# Fitting a nanobody to a Croceicoccus DUF6875 protein

A phenylalanine that follows a cysteine-proline pair is the landmark of this site on the DUF6875 domain-containing protein from Croceicoccus. The starting nanobody met its ring with both CDR2 and CDR3. All structures and binding effects here were computed, not measured.

Target sequence: MTIQSRIPIKPAAISPFRTVREIVESDDQGKAHDALSRMACFVSRHLTSKHPDLGRPGPICPFARQGSASGGIRFADCSAGRGEEAQIGEIMARVRSDFLAWGEGSGIPHVLRAYVVTFSALEGAEDAAMIERVQKQLKPDYVESGLMIGQFFPGCEEGGIRNPGFRPLNAPVISLAVRYMTLPDAPFMLGDPRFRAAFIAHHGPDGERELAQLQNSRREEAG

Starting nanobody: QVQLVESGGGLVQAGGSLRLSCAASGFSVSNFDMGWYRQAPGKQRELVAAILMSNITNYGDSVKGRFTISRGNAKNTVYLQMNSLSVEDTAVYYCARINYAFLFFPGADPYVYWGQGTQVTVSS

In silico complex, binder last:
Amino acid sequence: MTIQSRIPIKPAAISPFRTVREIVESDDQGKAHDALSRMACFVSRHLTSKHPDLGRPGPICPFARQGSASGGIRFADCSAGRGEEAQIGEIMARVRSDFLAWGEGSGIPHVLRAYVVTFSALEGAEDAAMIERVQKQLKPDYVESGLMIGQFFPGCEEGGIRNPGFRPLNAPVISLAVRYMTLPDAPFMLGDPRFRAAFIAHHGPDGERELAQLQNSRREEAG
Amino acid sequence: QVQLVESGGGLVQAGGSLRLSCAASGFSVSNFDMGWYRQAPGKQRELVAAILMSNITNYGDSVKGRFTISRGNAKNTVYLQMNSLSVEDTAVYYCARINYAFLFFPGADPYVYWGQGTQVTVSS
Repeated sequence: MTIQSRIPIKPAAISPFRTVREIVESDDQGKAHDALSRMACFVSRHLTSKHPDLGRPGPICPFARQGSASGGIRFADCSAGRGEEAQIGEIMARVRSDFLAWGEGSGIPHVLRAYVVTFSALEGAEDAAMIERVQKQLKPDYVESGLMIGQFFPGCEEGGIRNPGFRPLNAPVISLAVRYMTLPDAPFMLGDPRFRAAFIAHHGPDGERELAQLQNSRREEAG
Repeated sequence: QVQLVESGGGLVQAGGSLRLSCAASGFSVSNFDMGWYRQAPGKQRELVAAILMSNITNYGDSVKGRFTISRGNAKNTVYLQMNSLSVEDTAVYYCARINYAFLFFPGADPYVYWGQGTQVTVSS
């Protein structure tokens, strides 16, 4: 074997996590920056706007501007391409650890913290389906850690559990997002005993009460 | 079961003040995002004020500086202090338990638990 036969293939990498301000004010160019810019704009503009299918009045999230301004919502681009599911899984395991390591010393409340990972090398339905598979594979470890992970892509039709006309995951860039699990996440836990167990472990009796109340509401509505 | 009962509405002169209360049962107000909304006759319901479980607050533009949302965890109650009231503040005010966890997850549930509402009427 010669040294020339070992020319390295460029491995997938993740950029540093940056705030909305850092991305917007950057002079960077290229596909990764374009993906970051589009997703940062989406978070800043879309979430602060009304939406006809939201099922309640007012903006989608009135706190998204505060989260962006506080530096609590941070973005990175992952260079992984089609067929690199295993690399994405490994990168997202490190992202989980990095998110948990954020620590209390930052001064940013947990509820305002989120990571958004864009995949600038991915596009189209096949790559969106791949990210959906990766999200499902990652979710048990994230939930066990007290976190939630979600996928986004253009044209995503997955609706809200109690408002199926609302399409919260329809975003301009194929992405994965991470945040802390909260008591309002109870509806996402009902379908999997592992998720219910983790939810109760992290929230205690309050979590158990929320799950029970949600099941009773569904029975009464289904009547 | 989740219940929200508003009180403190009524008739008040322009420039006056009112304090609304929202007594909650079935959950702890300290563990959820809470909000006040209002609906004037012939208008859409609109966000007035919101408070995250971390106590970070947000206000509608027309009420900033005049209204304050807070909660009393010992009484399991959310408050809306309304100062410098004008005729444009006349509405039914609704307390809400909300989920402001935004777009990041499949099946995000924007479902809101609403109270019955309390009427605020501001006379000129």

Numbering is sequential along each chain, not an antibody scheme. Residues belong to the binder unless marked as the target's.

## Trial 1: N58M+Y100F

N58M+Y100F gave a better predicted binder and was kept. In CDR2, N58 had hydrogen-bonded to the backbone of target P62, whereas methionine lay against target P59 and P62. In CDR3, F100 stayed on target R56 and P62 but left the landmark, target F63. Less polar side chains may have suited these prolines, though neither change was tested alone.

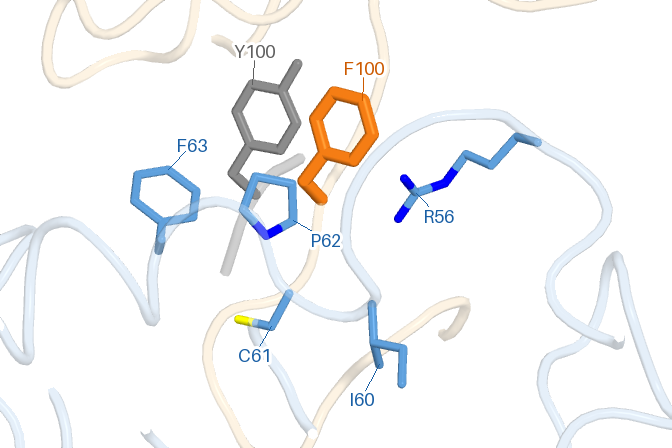
Y100F near target R56, P62 and F63, with the old side chain gray, the new one orange and target residues blue. Throughout, dashed lines are the polar contacts of just the one model drawn; the text goes by what most predictions agree on, which may be fewer bonds.

## Trial 2: S54T+I56G

Predicted binding improved with S54T+I56G, and both CDR2 changes were carried forward. T54 preserved serine's hydrogen bond to target Q66 and contact with target L112, while also reaching target F63 and V111. G56 largely let go of target Q66. Threonine's extra methyl plausibly suited this hydrophobic patch, although glycine may have contributed.

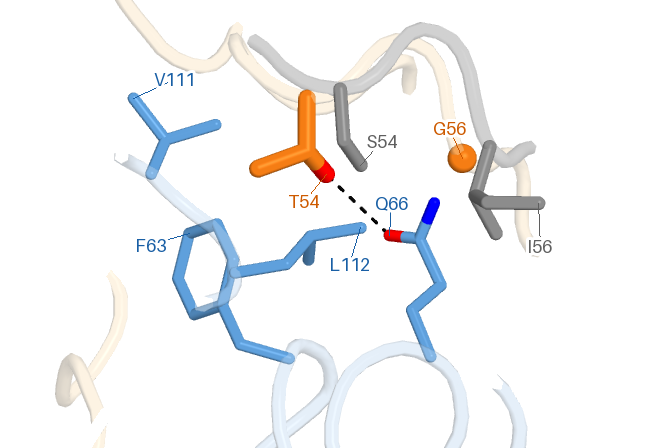
S54T+I56G beside target F63, Q66, V111 and L112.

## Trial 3: D33L+Y111S

D33L+Y111S was a large predicted loss. L33 in CDR1 settled against target P62 and F63, where aspartate had only grazed the latter. In CDR3, serine surrendered tyrosine's contact with target S217 and hydrogen bond to target E221. The nanobody also shifted, so either change could have been responsible.

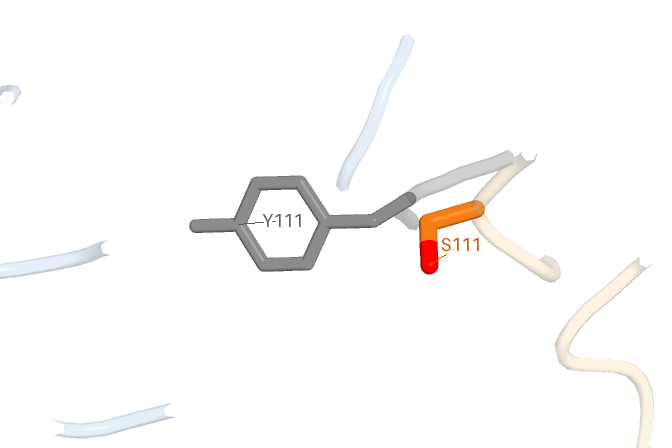
Y111S, with the old binder overlaid on the new pose.

## Trial 4: M58D+P106G

M58D+P106G made a poorer predicted binder than the best design so far. D58 exchanged methionine's proline contacts for a salt bridge to target R65. In CDR3, G106 lost most of proline's contact with target E158, P168 and L169. The binder moved, and framework D61 lost its salt bridge to target K50, so the new charge pair apparently did not cover the losses.

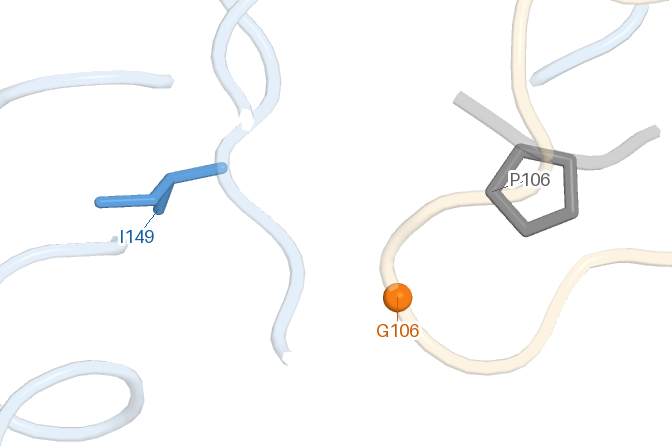
P106G near target I149, with the old binder overlaid on the new pose.

## Trial 5: G56L+R97Y

G56L+R97Y was expected to be a much weaker binder. G56 had only brushed target Q66, but R97 in CDR3 had formed a salt bridge with target E210, which neutral tyrosine cannot reproduce. That is a plausible cause, though the variant could not be placed reliably enough to read its contacts.

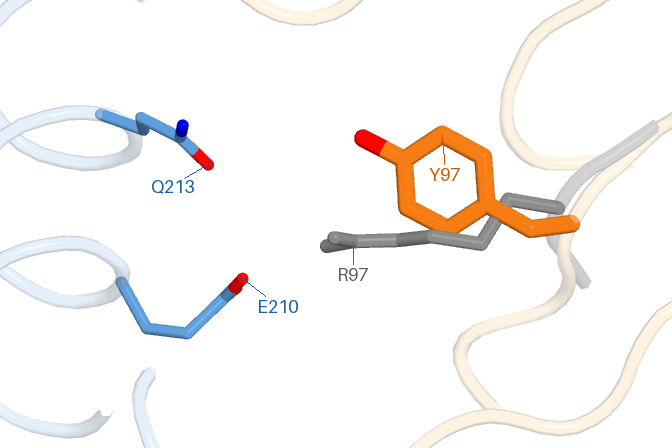
R97Y near target E210 and Q213, overlaid on the earlier design's pose.

## Trial 6: R97G+D109S

R97G+D109S sharply reduced predicted binding and left no dependable binding geometry. D109 had made only glancing contact with target I161, P187 and L214. Suspicion therefore fell again on breaking the pair between R97 and target E210.

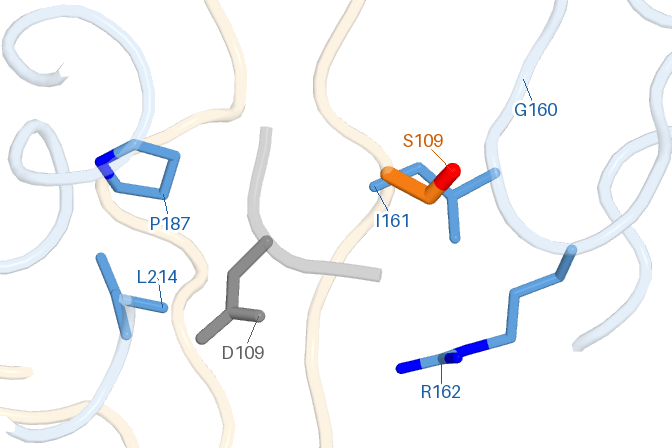
D109S near target I161, R162, P187 and L214, overlaid on the earlier design's pose.

## Trial 7: N31Q+L52I+F100I

N31Q+L52I+F100I, one change in each CDR, produced a far poorer predicted binder. N31 had rested on target L183, L52 on target P62 and F63, and F100 on target R56 and P62. The variant's placement was uncertain, so its contacts could not identify the cause.

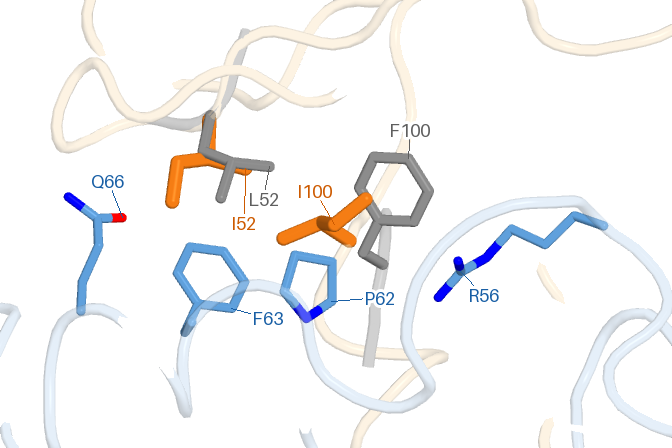
L52I+F100I near target R56, P62, F63 and Q66, overlaid on the earlier design's pose.

## Trial 8: N55G+P106G

With N55G+P106G, predicted binding was essentially unchanged, and the pair was not kept. Position 55 in CDR2 had no persistent contact before or after, while G106 only skimmed target E158 and L169. Proline's packing thus looked dispensable, hinting that M58D had been the costlier change in trial 4.

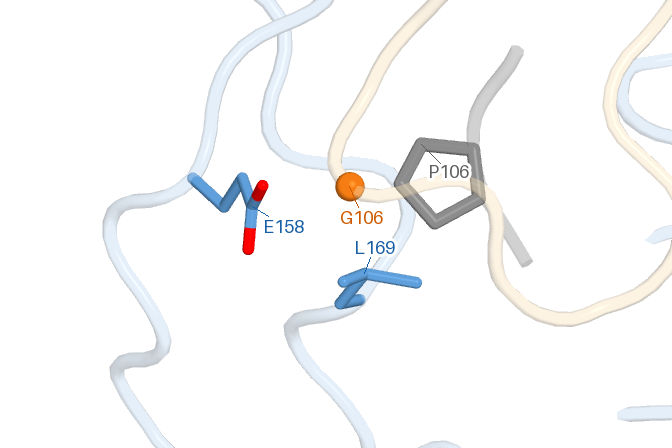
P106G near target E158 and L169, with the old binder overlaid on the new pose.

## Trial 9: F32Y+R97G

F32Y+R97G brought a large predicted loss, with no trustworthy placement. F32 in CDR1 had nestled against target L183, P184 and E210, where an added hydroxyl might fit poorly. However, every variant lacking R97 had fared this badly, implicating its salt bridge without isolating it.

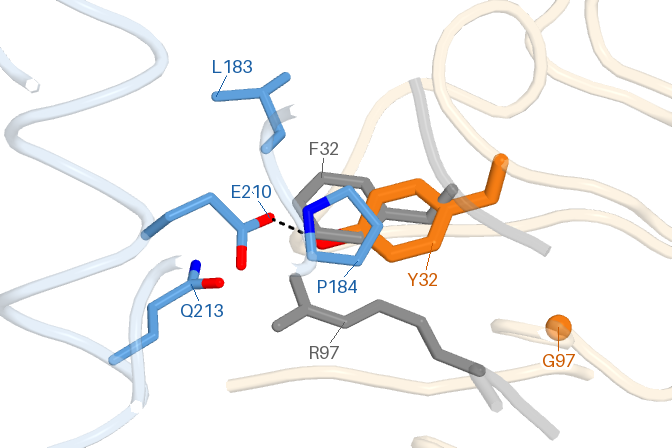
F32Y+R97G beside target L183, P184, E210 and Q213.

## Trial 10: L52Y+M58D+P106G

L52Y+M58D+P106G was a predicted gain and became the best design so far. Y52 kept leucine's contact with target P62 but not target F63. D58 again paired with target R65, G106 made only light contacts, and the G56 backbone gained a hydrogen bond to target Q66.

Only L52Y separated this variant from trial 4, so tyrosine made the difference in this background. Its own contacts did not explain why; perhaps it seated CDR2 differently.

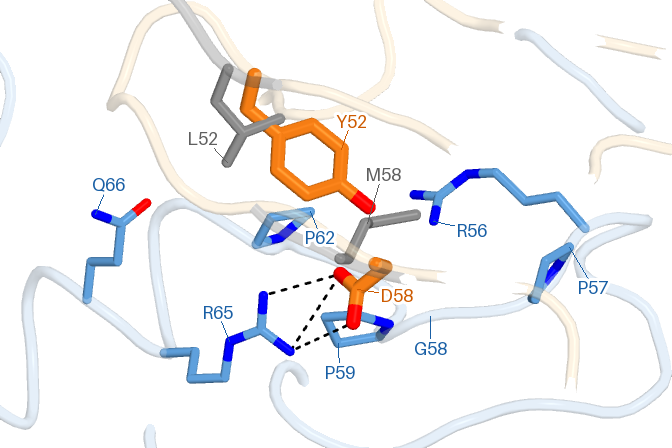
L52Y+M58D near target G58, P59, P62, R65 and Q66.

## Trial 11: F100Q+G107Y

Predicted binding was reduced by F100Q+G107Y, both in CDR3. Q100 added a hydrogen bond to target R56, against which phenylalanine had simply rested, while Y107 found little to hold near target I161. Elsewhere, M53 left target T182 and T54 lost its backbone hydrogen bond to target Q66. Those losses may have outweighed the new contacts.

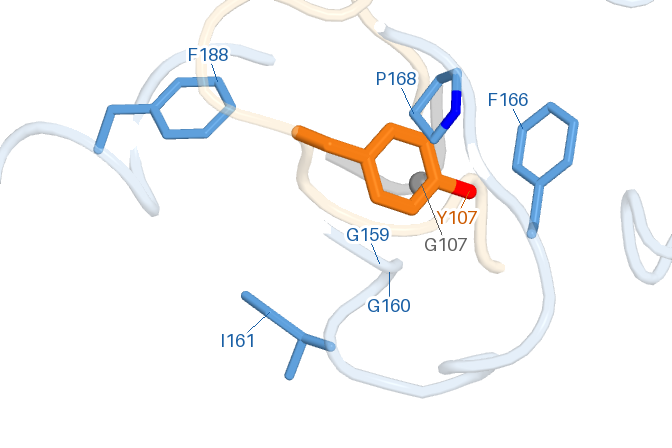
G107Y near target I161, P168 and F188, with the old binder overlaid on the new pose.

## Trial 12: F100I+G107I

F100I+G107I was expected to be a stronger binder and was adopted. I100 still leaned on target R56, and I107 packed against target I161, which glycine had hardly reached. The loop's contacts rearranged: A101 formed a backbone-to-backbone hydrogen bond with target F63, and F104 left target M148 and I149 for target L47.

Branched side chains may have favored this loop shape. Evidently F100I, also present in trial 7, was not harmful in every background.

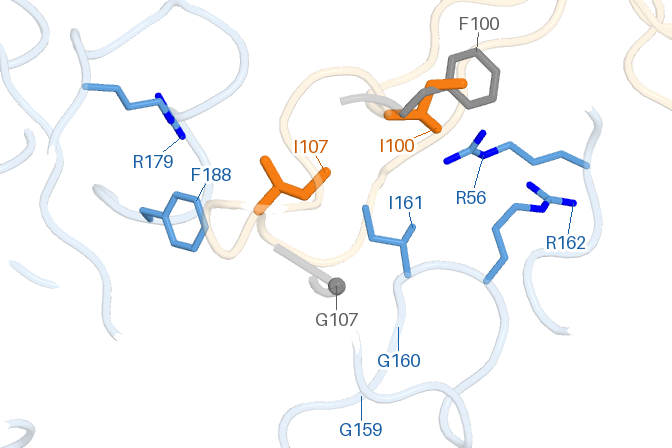
F100I+G107I near target R56, I161, R179 and F188.

## Trial 13: M53S+Y59S+F105M

M53S+Y59S+F105M yielded a poorer predicted binder. S53 lost methionine's contacts with target V111, T182 and P184. M105 touched target V178 and R179 but gave up the ring's contacts with target F63, A114, F152 and A177. Position 59 stayed peripheral, so lost hydrophobic packing at 53, 105 or both seemed the likeliest explanation.

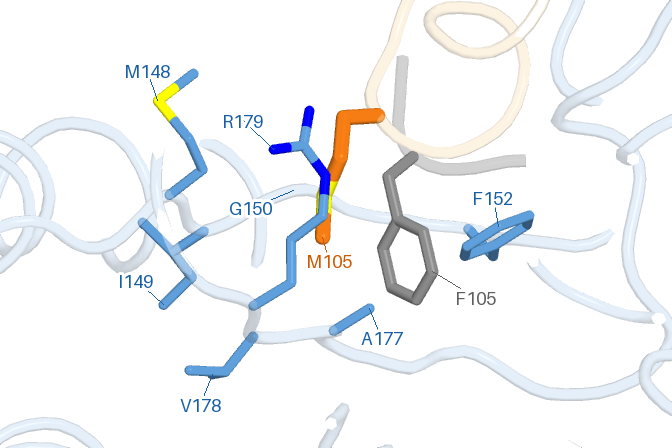
F105M among target F152, A177, V178 and R179.

## Trial 14: N55G+I107G+Y111V

N55G+I107G+Y111V left predicted binding about the same and was not adopted. Position 55 remained marginal, G107 released target I161, and V111 lost tyrosine's contacts with target S217 and E221. This tolerance suggested that I100 mattered more than I107 in trial 12, and that losing tyrosine's contacts did not alone explain trial 3.

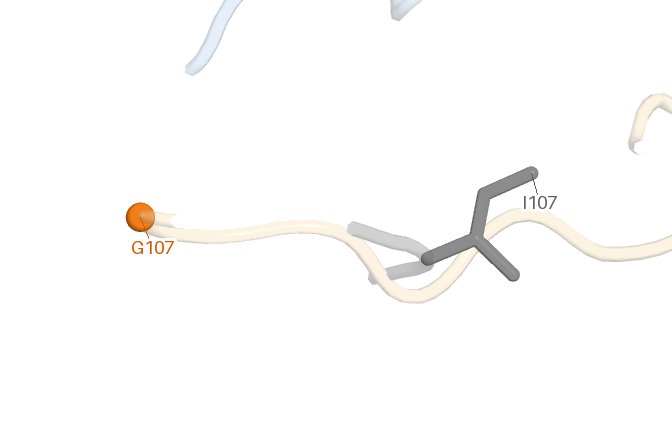
I107G, with the old binder overlaid on the new pose.

## Trial 15: N55A+A108Y+Y113N

N55A+A108Y+Y113N was a predicted loss. Positions 55 and 113 had scarcely engaged the target, but A108 had fitted against target P187 and F188. Y108 met target I161 and P187 instead, and the binder moved, losing the A101 backbone hydrogen bond and F104's contacts with target L47 and C61. Tyrosine's bulk may have displaced the loop.

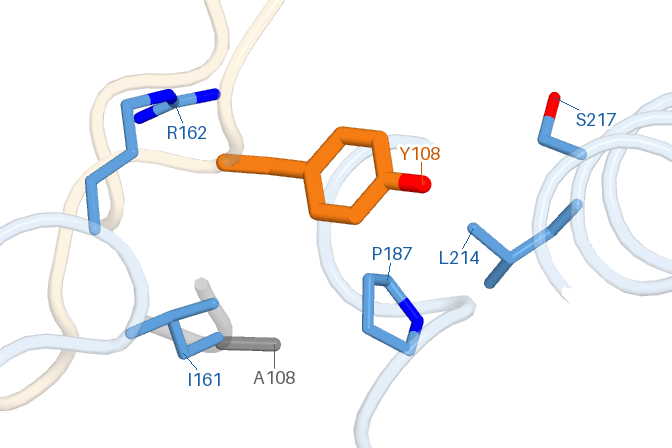
A108Y near target I161, P187 and L214, with the old binder overlaid on the new pose.

## The best design and what this target wants

The overall best came from trial 12, carrying L52Y+S54T+I56G+N58D+Y100I+P106G+G107I. It was a far better predicted binder than the start, with a confidently modelled interface.

Final nanobody: QVQLVESGGGLVQAGGSLRLSCAASGFSVSNFDMGWYRQAPGKQRELVAAIYMTNGTDYGDSVKGRFTISRGNAKNTVYLQMNSLSVEDTAVYYCARINIAFLFFGIADPYVYWGQGTQVTVSS

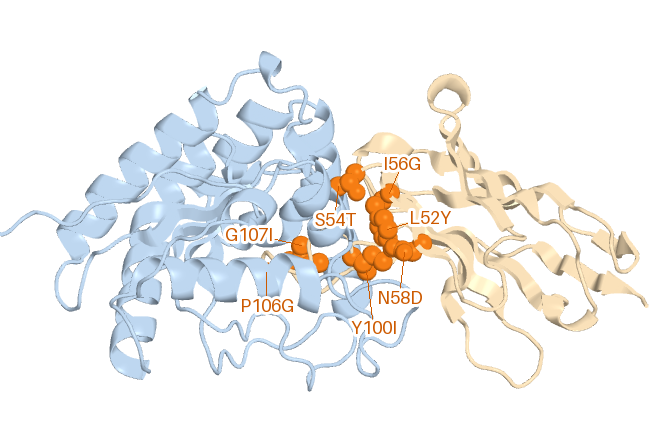
The final complex, with the target pale blue, the binder pale orange and side chains that differ from the start as orange spheres.

The predictions favored a hydrophobic CDR3 tip, with F102 and F105 against target F63, and F104 among target M39, F42, V43 and F152. Nearby, they favored isoleucine at 100 and a small residue at 108. In CDR2, the preferred set was tyrosine at 52, hydrophobic methionine at 53, threonine at 54 and glycine at 56, the last two hydrogen-bonding to target Q66.

Among the charge pairs, R97 with target E210 looked the most important to preserve. D61 paired with target K50, while D58, paired with target R65, was part of a gain only alongside Y52. Positions 55, 106, 107 and 111 tolerated some smaller residues.

With the caveat that changes came in groups, the predictions argued against replacing R97, trimming M53 or F105, enlarging A108, or trading established packing for a new polar contact alone.